Ranking minibinder variants against a four helix bundle protein

The target is a four helix bundle protein. Its site is mostly helical, with aromatic and aliphatic side chains bordered by charged ones.

Target sequence: MRSYKDLEIYQLSYDLAVKVHKFTLRLPQYEQYEEGRQVRKSSKGIASCIVEGYGRRKYKADFMKFLTCSHASCDETIVHLNFLKDIHELDIGELNYILEKYDELGRKINKYIQYVEKEWK

The starting binder has 66 residues in three helices: QSLKELAMDLILLMIEARDEETEAKLDAALAELRANPSDPEAVARIRRQLYRIADASRRDDRERNQ

Folding the sequences together gives this model.
């Protein structure tokens, strides 16, 4: 392990944040200042929390804190995407795929939290 | 301090392990590190093992994503 870039949760969170950003640019202009803005912030926040936690990984409490923040930002992102889906009636393959991948990301982050809690003494 | 990072990196690779043999190797390395934190040859060996497993894992991930 040489960098946070080797972590599956980082790679997935980064790729999804790019997809979300590009997706939100196709929303109505007012969403650039409302749900689109919020979901761009929360989705990128997942990756940044992972990076902060990795940099402090020698301290269990710090790493756990940032992994927990990352999971919370993942949940927040799912909420914003569901608002966009319901408000704009976007029951489409692209958004449903993104929502599936965030559910997968949340499970993976939770697996990291569980392993660090269990294996760190 | 680098010993704590090494221990965490072993744990992180165990999370991403795709087979029981790799997970068992990482678990054994973590146990050896905890038992011999002042043995520089053991630490160096464990660090080389970590890099070897991490490099193999990156190669495997690229093959899946192609």
């Amino acid at each position: 392990m040489r960098s946070y870039k080797d972590l599956e949760i980082y790679q997935l969170s980064y790729d999804l944040a790019v997809k979300v950003h590009k997706f939100t640019l196709r929303l109505p202009q007012y969403e650039q200042y409302e749900e689109g803005r919020q979901v761009r912030k929360s989705s990128k926040g997942i990756a940044s929390c992972i990076v902060e936690g990795y940099g402090r990984r020698k301290y269990k409490a710090d790493f756990m804190k940032f992994l927990t923040c990352s999971h919370a930002s993942c949940d927040e992102t799912i909420v914003h995407l569901n608002f966009l889906k319901d408000i704009h009636e976007l029951d489409i393959g692209e958004l449903n795929y993104i929502l599936e991948k965030y559910d997968e990301l949340g499970r993976k982050i939770n697996k990291y939290i569980q392993y660090v809690e269990k294996e760190w003494k | 301090q680098s010993l704590k990072e090494l221990a965490m990196d072993l744990i992180l690779l165990m999370i991403e392990a795709r087979d029981e043999e790799t997970e068992a190797k990482l678990d054994a390395a973590l146990a050896e590190l905890r038992a011999n934190p002042s043995d520089p040859e053991a630490v160096a060996r464990i660090r080389r093992q970590l890099y070897r497993i991490a490099d193999a894992s990156r190669r495997d991930d690229r093959e899946r994503n192609q």

Every structure and outcome here reflects a computer prediction of the interface, and none comes from an experiment. Each variant edits the binder and is compared with the running best, initially the starting design.

What does E16Q+E23R do? In helix 1, E16 hydrogen bonds to target Y112 and the backbone of target E8, close to E8's negative charge. In helix 2, E23 hydrogen bonds to target Y115.

Result: The variant ranks higher and becomes the running best. Q16 keeps those bonds and adds one to the backbone of target D6, while R23 finds no lasting partner. Relief of charge repulsion is a plausible reason, though neither edit is tested alone.

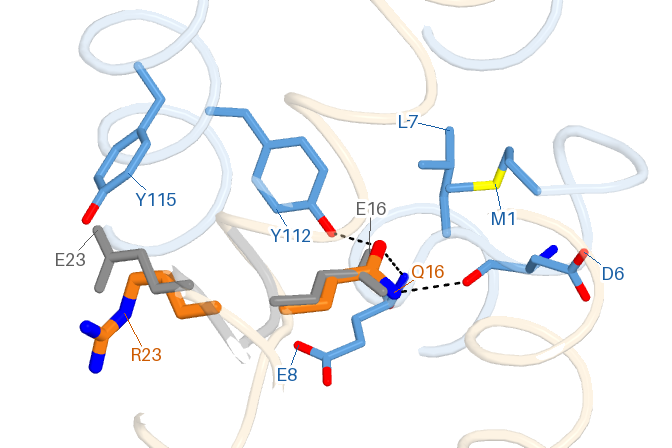
E16Q+E23R, with old side chains gray, new ones orange and target residues, including D6, E8, Y112 and Y115, blue. Each close-up shows one of several predicted models, with close polar atoms joined by dashes; some don't hold up in repeat predictions, and the text doesn't count them.

How does K4E fare, given that this helix 1 lysine rests against target K58 and W120?

Result: The ranking holds level, so K4 stays. E4 touches only K58, suggesting that the W120 contact matters little here.

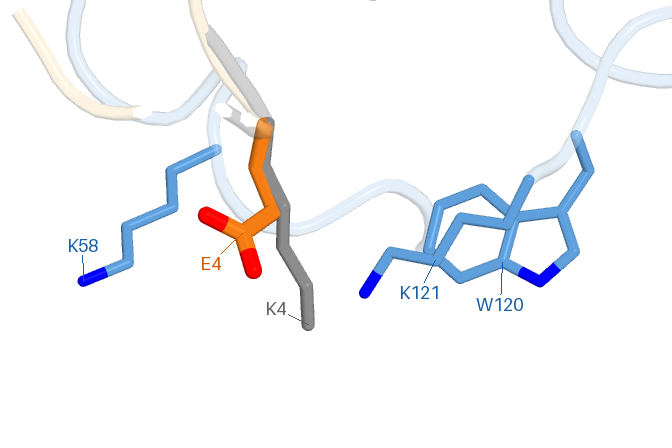
K4E beside target K58, W120 and K121.

What follows from L13V, which shortens a helix 1 side chain touching target M1?

Result: The predicted effect is neutral, and L13 remains. Valine still reaches M1, so either hydrophobic residue seems adequate.

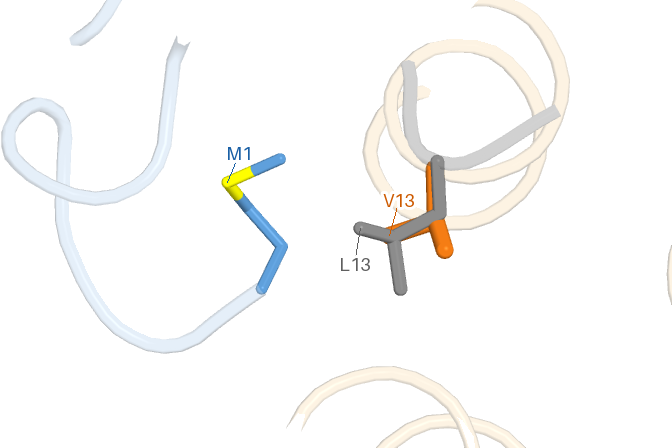
L13V beside target M1.

Where does Q16A+Y51K rank? Q16 hydrogen bonds to target D6, E8 and Y112, while Y51 in helix 3 lies against target R2.

Result: It ranks far lower and is dropped, with no reliable placement on the target. Alanine cannot make glutamine's side-chain bonds, and lysine may repel R2, so either edit could be responsible.

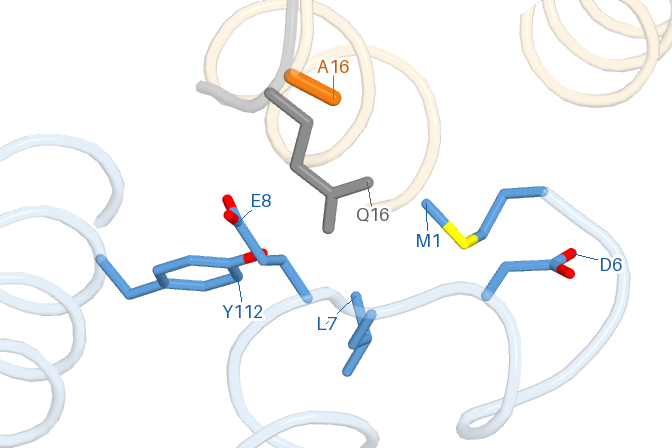
Q16A near target D6, L7, E8 and Y112.

What happens with A54Y, at a helix 3 alanine that only grazes target M1?

Result: The rank is essentially unchanged, and A54 stays. Y54 hydrogen bonds to target D6, but binder R58 loses its salt bridge to that residue, perhaps an even trade.

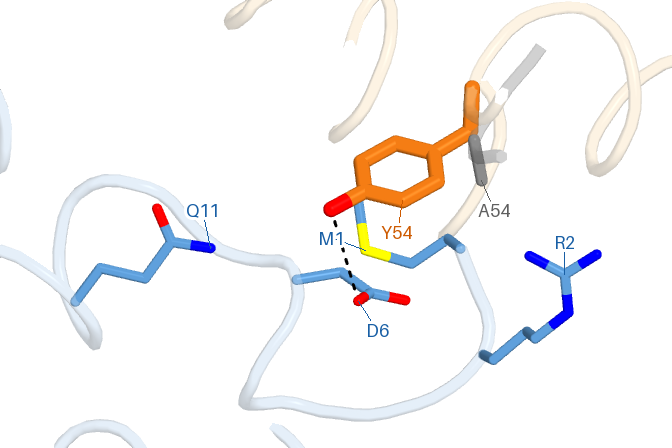
A54Y near target M1, R2 and D6.

How does Y51W compare, enlarging the helix 3 ring that meets target R2?

Result: It ranks about the same and is not kept. Tryptophan also lies against R2, apparently gaining nothing from its size.

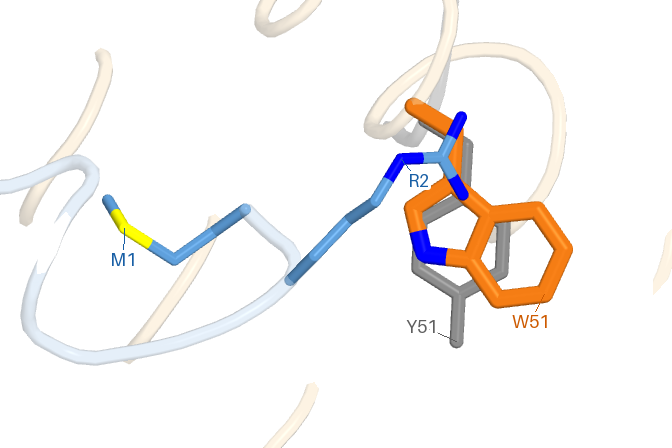
Y51W beside target M1 and R2.

What is the effect of R34P, where the helix 2 arginine hydrogen bonds to the backbone of target E119?

Result: The predicted effect is strongly negative, so R34 stays. No dependable complex emerges. Proline cannot supply that bond and may also distort the helix.

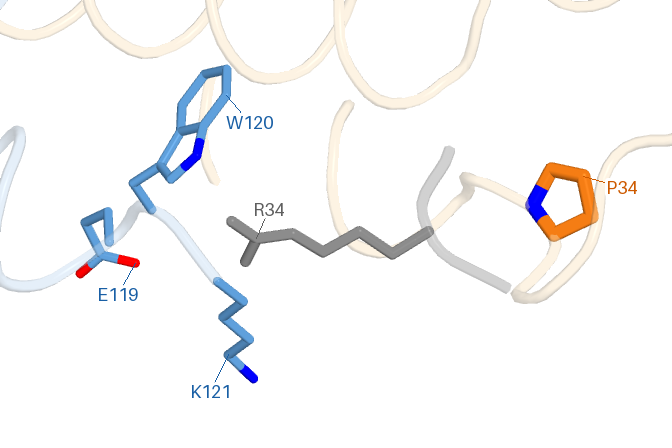
R34P, laid onto the earlier design's pose, near target E119, W120 and K121.

What about I15P? Near the end of helix 1, I15 touches target K111, Y112 and Y115, and its backbone hydrogen bonds to K111.

Result: This variant ranks better and is carried forward. Proline keeps those contacts, while binder I11 now reaches target V116 and binder M14 reaches target E119, although some neighboring contacts lapse. The compact ring may suit the helix end and let it settle differently.

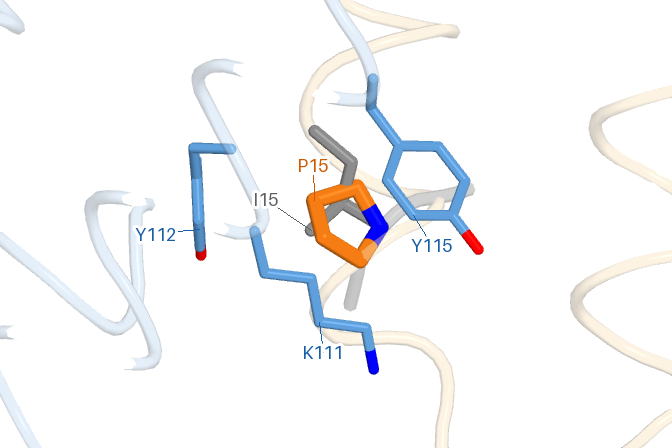
I15P beside target K111, Y112 and Y115.

How does D9E+P15Y fare? In helix 1, D9 forms a salt bridge with target R57 and a hydrogen bond with target Y54, while P15 sits against target K111, Y112 and Y115.

Result: The pair ranks far worse and is discarded. E9 keeps the salt bridge but loses Y54, and Y15 loses the backbone bond to K111. Either larger side chain could upset the spacing these bonds need.

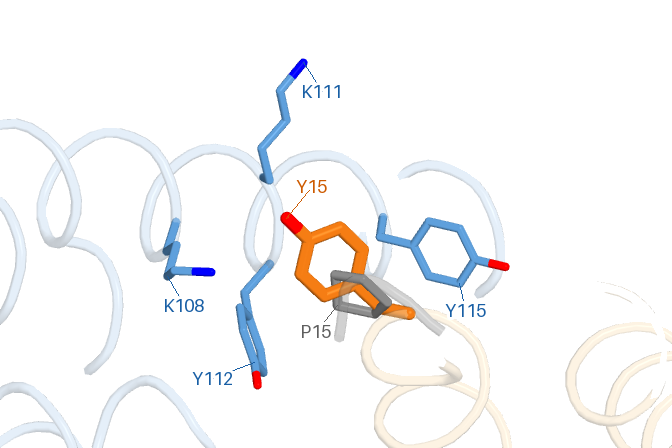
P15Y near target K108, K111, Y112 and Y115.

What does P15I+R23D do? P15 bonds through its backbone to target K111, and in the running best R23 now hydrogen bonds to target Y115.

Result: It ranks far lower, with no trustworthy binding arrangement, and is dropped. Isoleucine undoes the earlier gain, and aspartate may be too short for Y115 or repelled by target E119, but their shares are unclear.

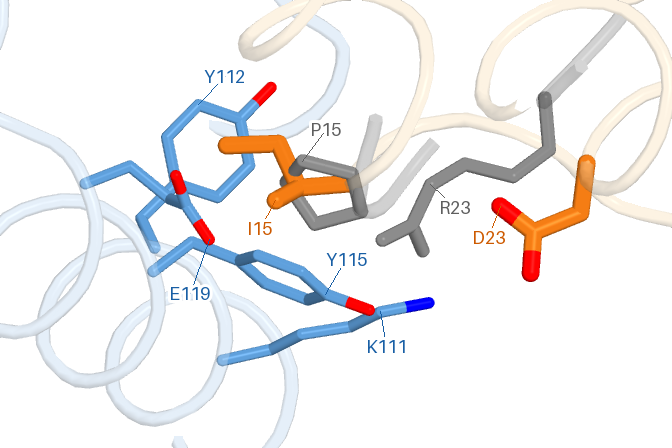
P15I+R23D near target K111, Y112, Y115 and E119.

Where does A44E+R58I land? Both sit in helix 3, where A44 has no regular target partner and R58 forms a salt bridge with target D6.

Result: The ranking barely moves, and neither edit is kept. E44 stays clear of the target and I58 touches D6, suggesting that the salt bridge is dispensable.

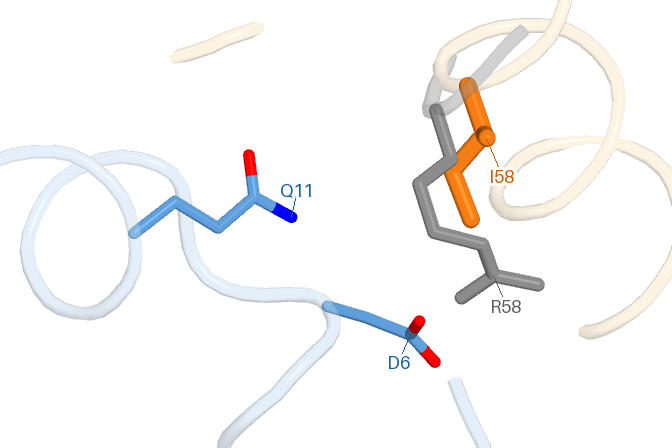
R58I beside target D6 and Q11.

What happens when P15M puts a flexible chain in place of the ring against target K111, Y112 and Y115?

Result: The predicted effect is sharply negative, so proline stays. Methionine touches both tyrosines but loses K111, including the backbone bond. Y15 also lacks that bond, which suggests that long side chains displace this helix end.

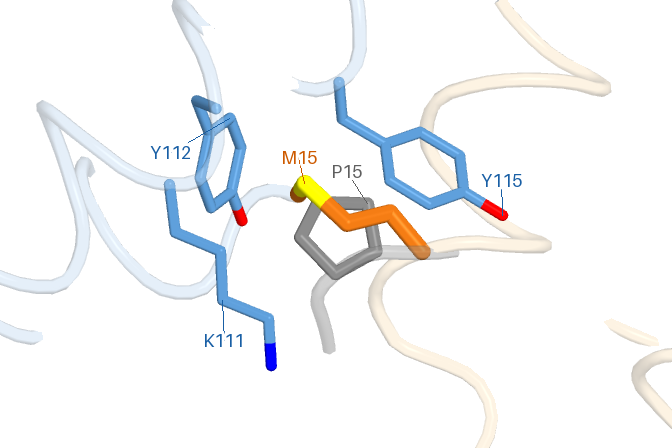
P15M beside target K111, Y112 and Y115.

How does P15I+R58I compare, changing the proline at target K111 and the arginine paired with target D6?

Result: It ranks lower and is set aside. I15 keeps the backbone bond and I58 touches D6, but binder I11 loses target V116. Since R58I appears tolerated earlier, removing proline is the likelier cause.

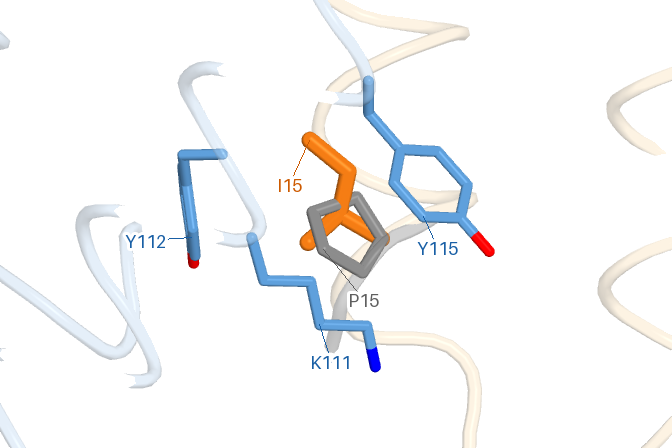
P15I beside target K111, Y112 and Y115.

What follows from E5Q+P15M? In helix 1, E5 touches target K58 and forms a salt bridge with target R57, while P15 meets target K111, Y112 and Y115.

Result: The variant ranks much worse and is dropped. Q5 has no persistent contact, and M15 moves to target L7, E8, F63 and Y112, implying a shifted binder. P15M is very costly alone, so the role of E5Q remains uncertain.

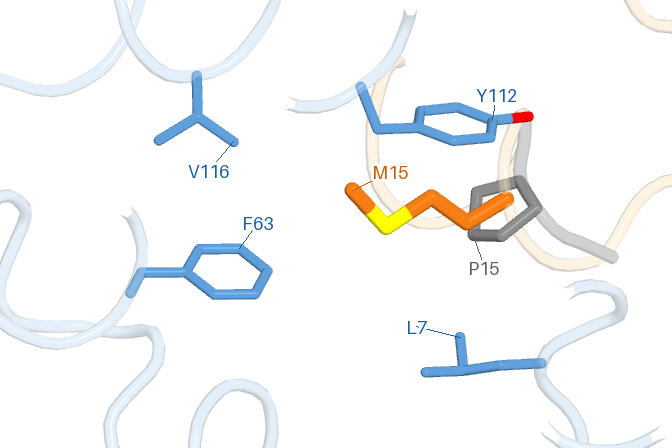
P15M, with the old binder laid onto the new pose, near target L7, F63, Y112 and V116.

What does Y51R do at the helix 3 position now touching target M1 and R2?

Result: The predicted effect is negligible, and Y51 stays. Arginine still lies against R2 despite their like charges, so this position seems permissive.

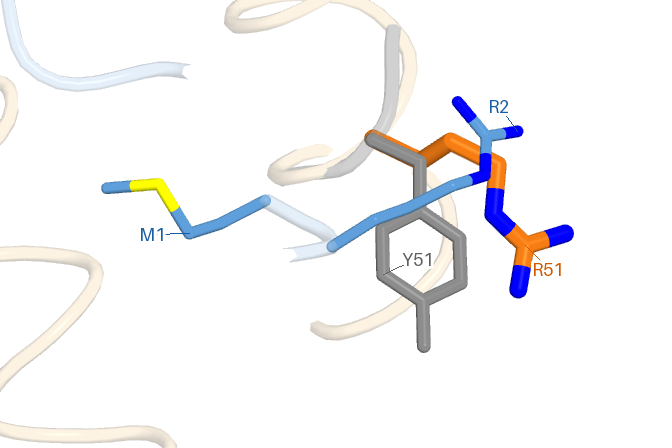
Y51R beside target M1 and R2.

How does L12Y fare, where the binder's helix 1 leucine nestles among target L7, Y54 and F63?

Result: It ranks far lower, so leucine remains. Tyrosine also reaches target R57 and Y112, but binder K4 and I11 lose target W120, and binder E5 loses its salt bridge. The larger ring probably pushes helix 1 out of position.

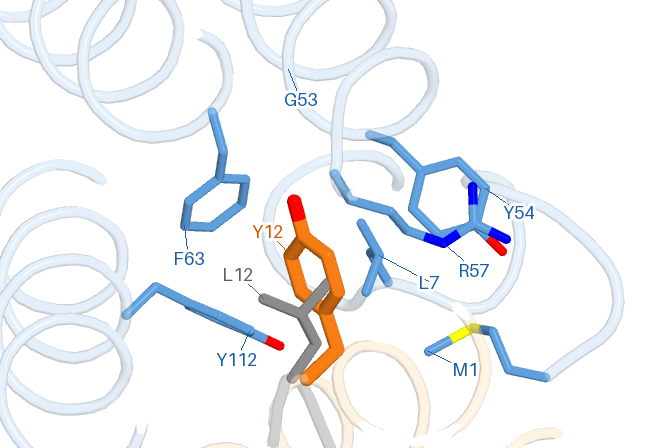
L12Y among target L7, Y54, R57, F63 and Y112.

What is the effect of D61Y, at a helix 3 aspartate that only brushes target Q11?

Result: The predicted effect is strongly positive, making this the running best. Y61 lies against target E8, Q11 and L12 and hydrogen bonds to target D15 and the Q11 backbone. Binder R64 also gains a salt bridge with E8. Replacing an acid near acidic residues with a ring that both packs and bonds likely extends the interface.

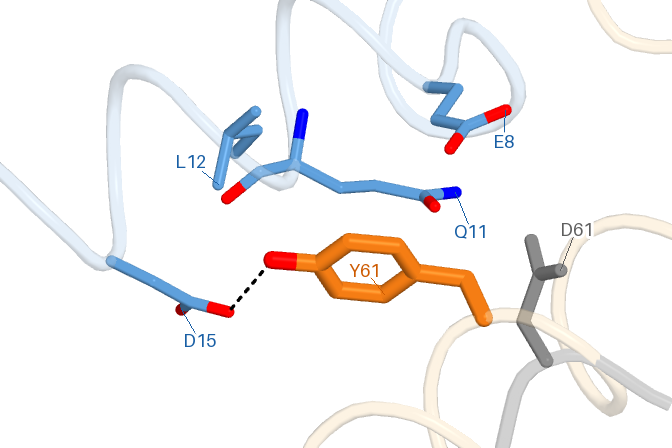
D61Y beside target E8, Q11, L12 and D15.

Where does K4E+Q16M rank? K4 touches target K58 and W120, and Q16 hydrogen bonds to target Y112 and the backbones of target D6 and E8.

Result: It ranks worse and is not kept. E4 retains both contacts, while M16 touches target L7, E8 and Y112 without hydrogen bonding. K4E alone is neutral on an earlier design, so the lost glutamine bonds are the likelier cause.

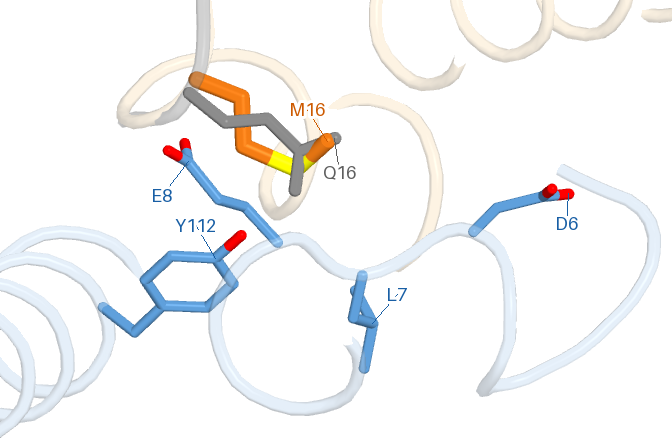
Q16M near target D6, L7, E8 and Y112.

The overall best carries I15P+E16Q+E23R+D61Y and ranks far higher than the start, with a confidently predicted interface: QSLKELAMDLILLMPQARDEETRAKLDAALAELRANPSDPEAVARIRRQLYRIADASRRDYRERNQ

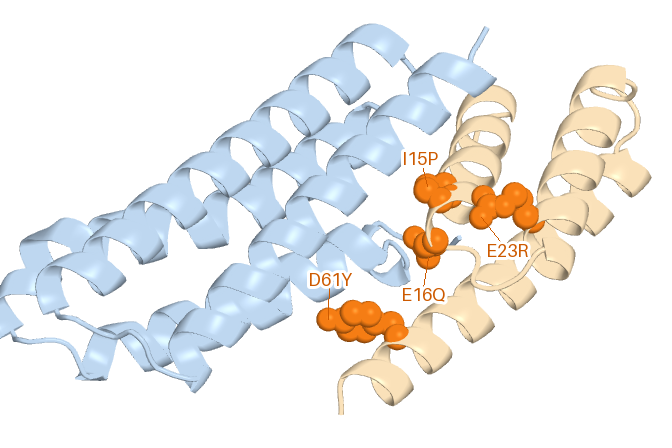
The final complex, with the target pale blue, the binder pale orange and side chains that differ from the start as orange spheres.

The predictions favor a binder whose first helix lays M8, I11 and L12 across the target's hydrophobic surface around F63, V116 and W120, with binder E5 and D9 paired to target R57. On the binder, they favor leucine over tyrosine at 12, compact proline at 15, a neutral hydrogen-bonding glutamine at 16, and tyrosine at 61 to reach target Q11 and D15. Binder positions 4, 13, 44, 51, 54 and 58 appear more tolerant. The changes to avoid are added bulk at 12, long side chains at 15, proline at 34 and, on the less direct evidence of paired edits, side chains that cannot hydrogen bond at 16.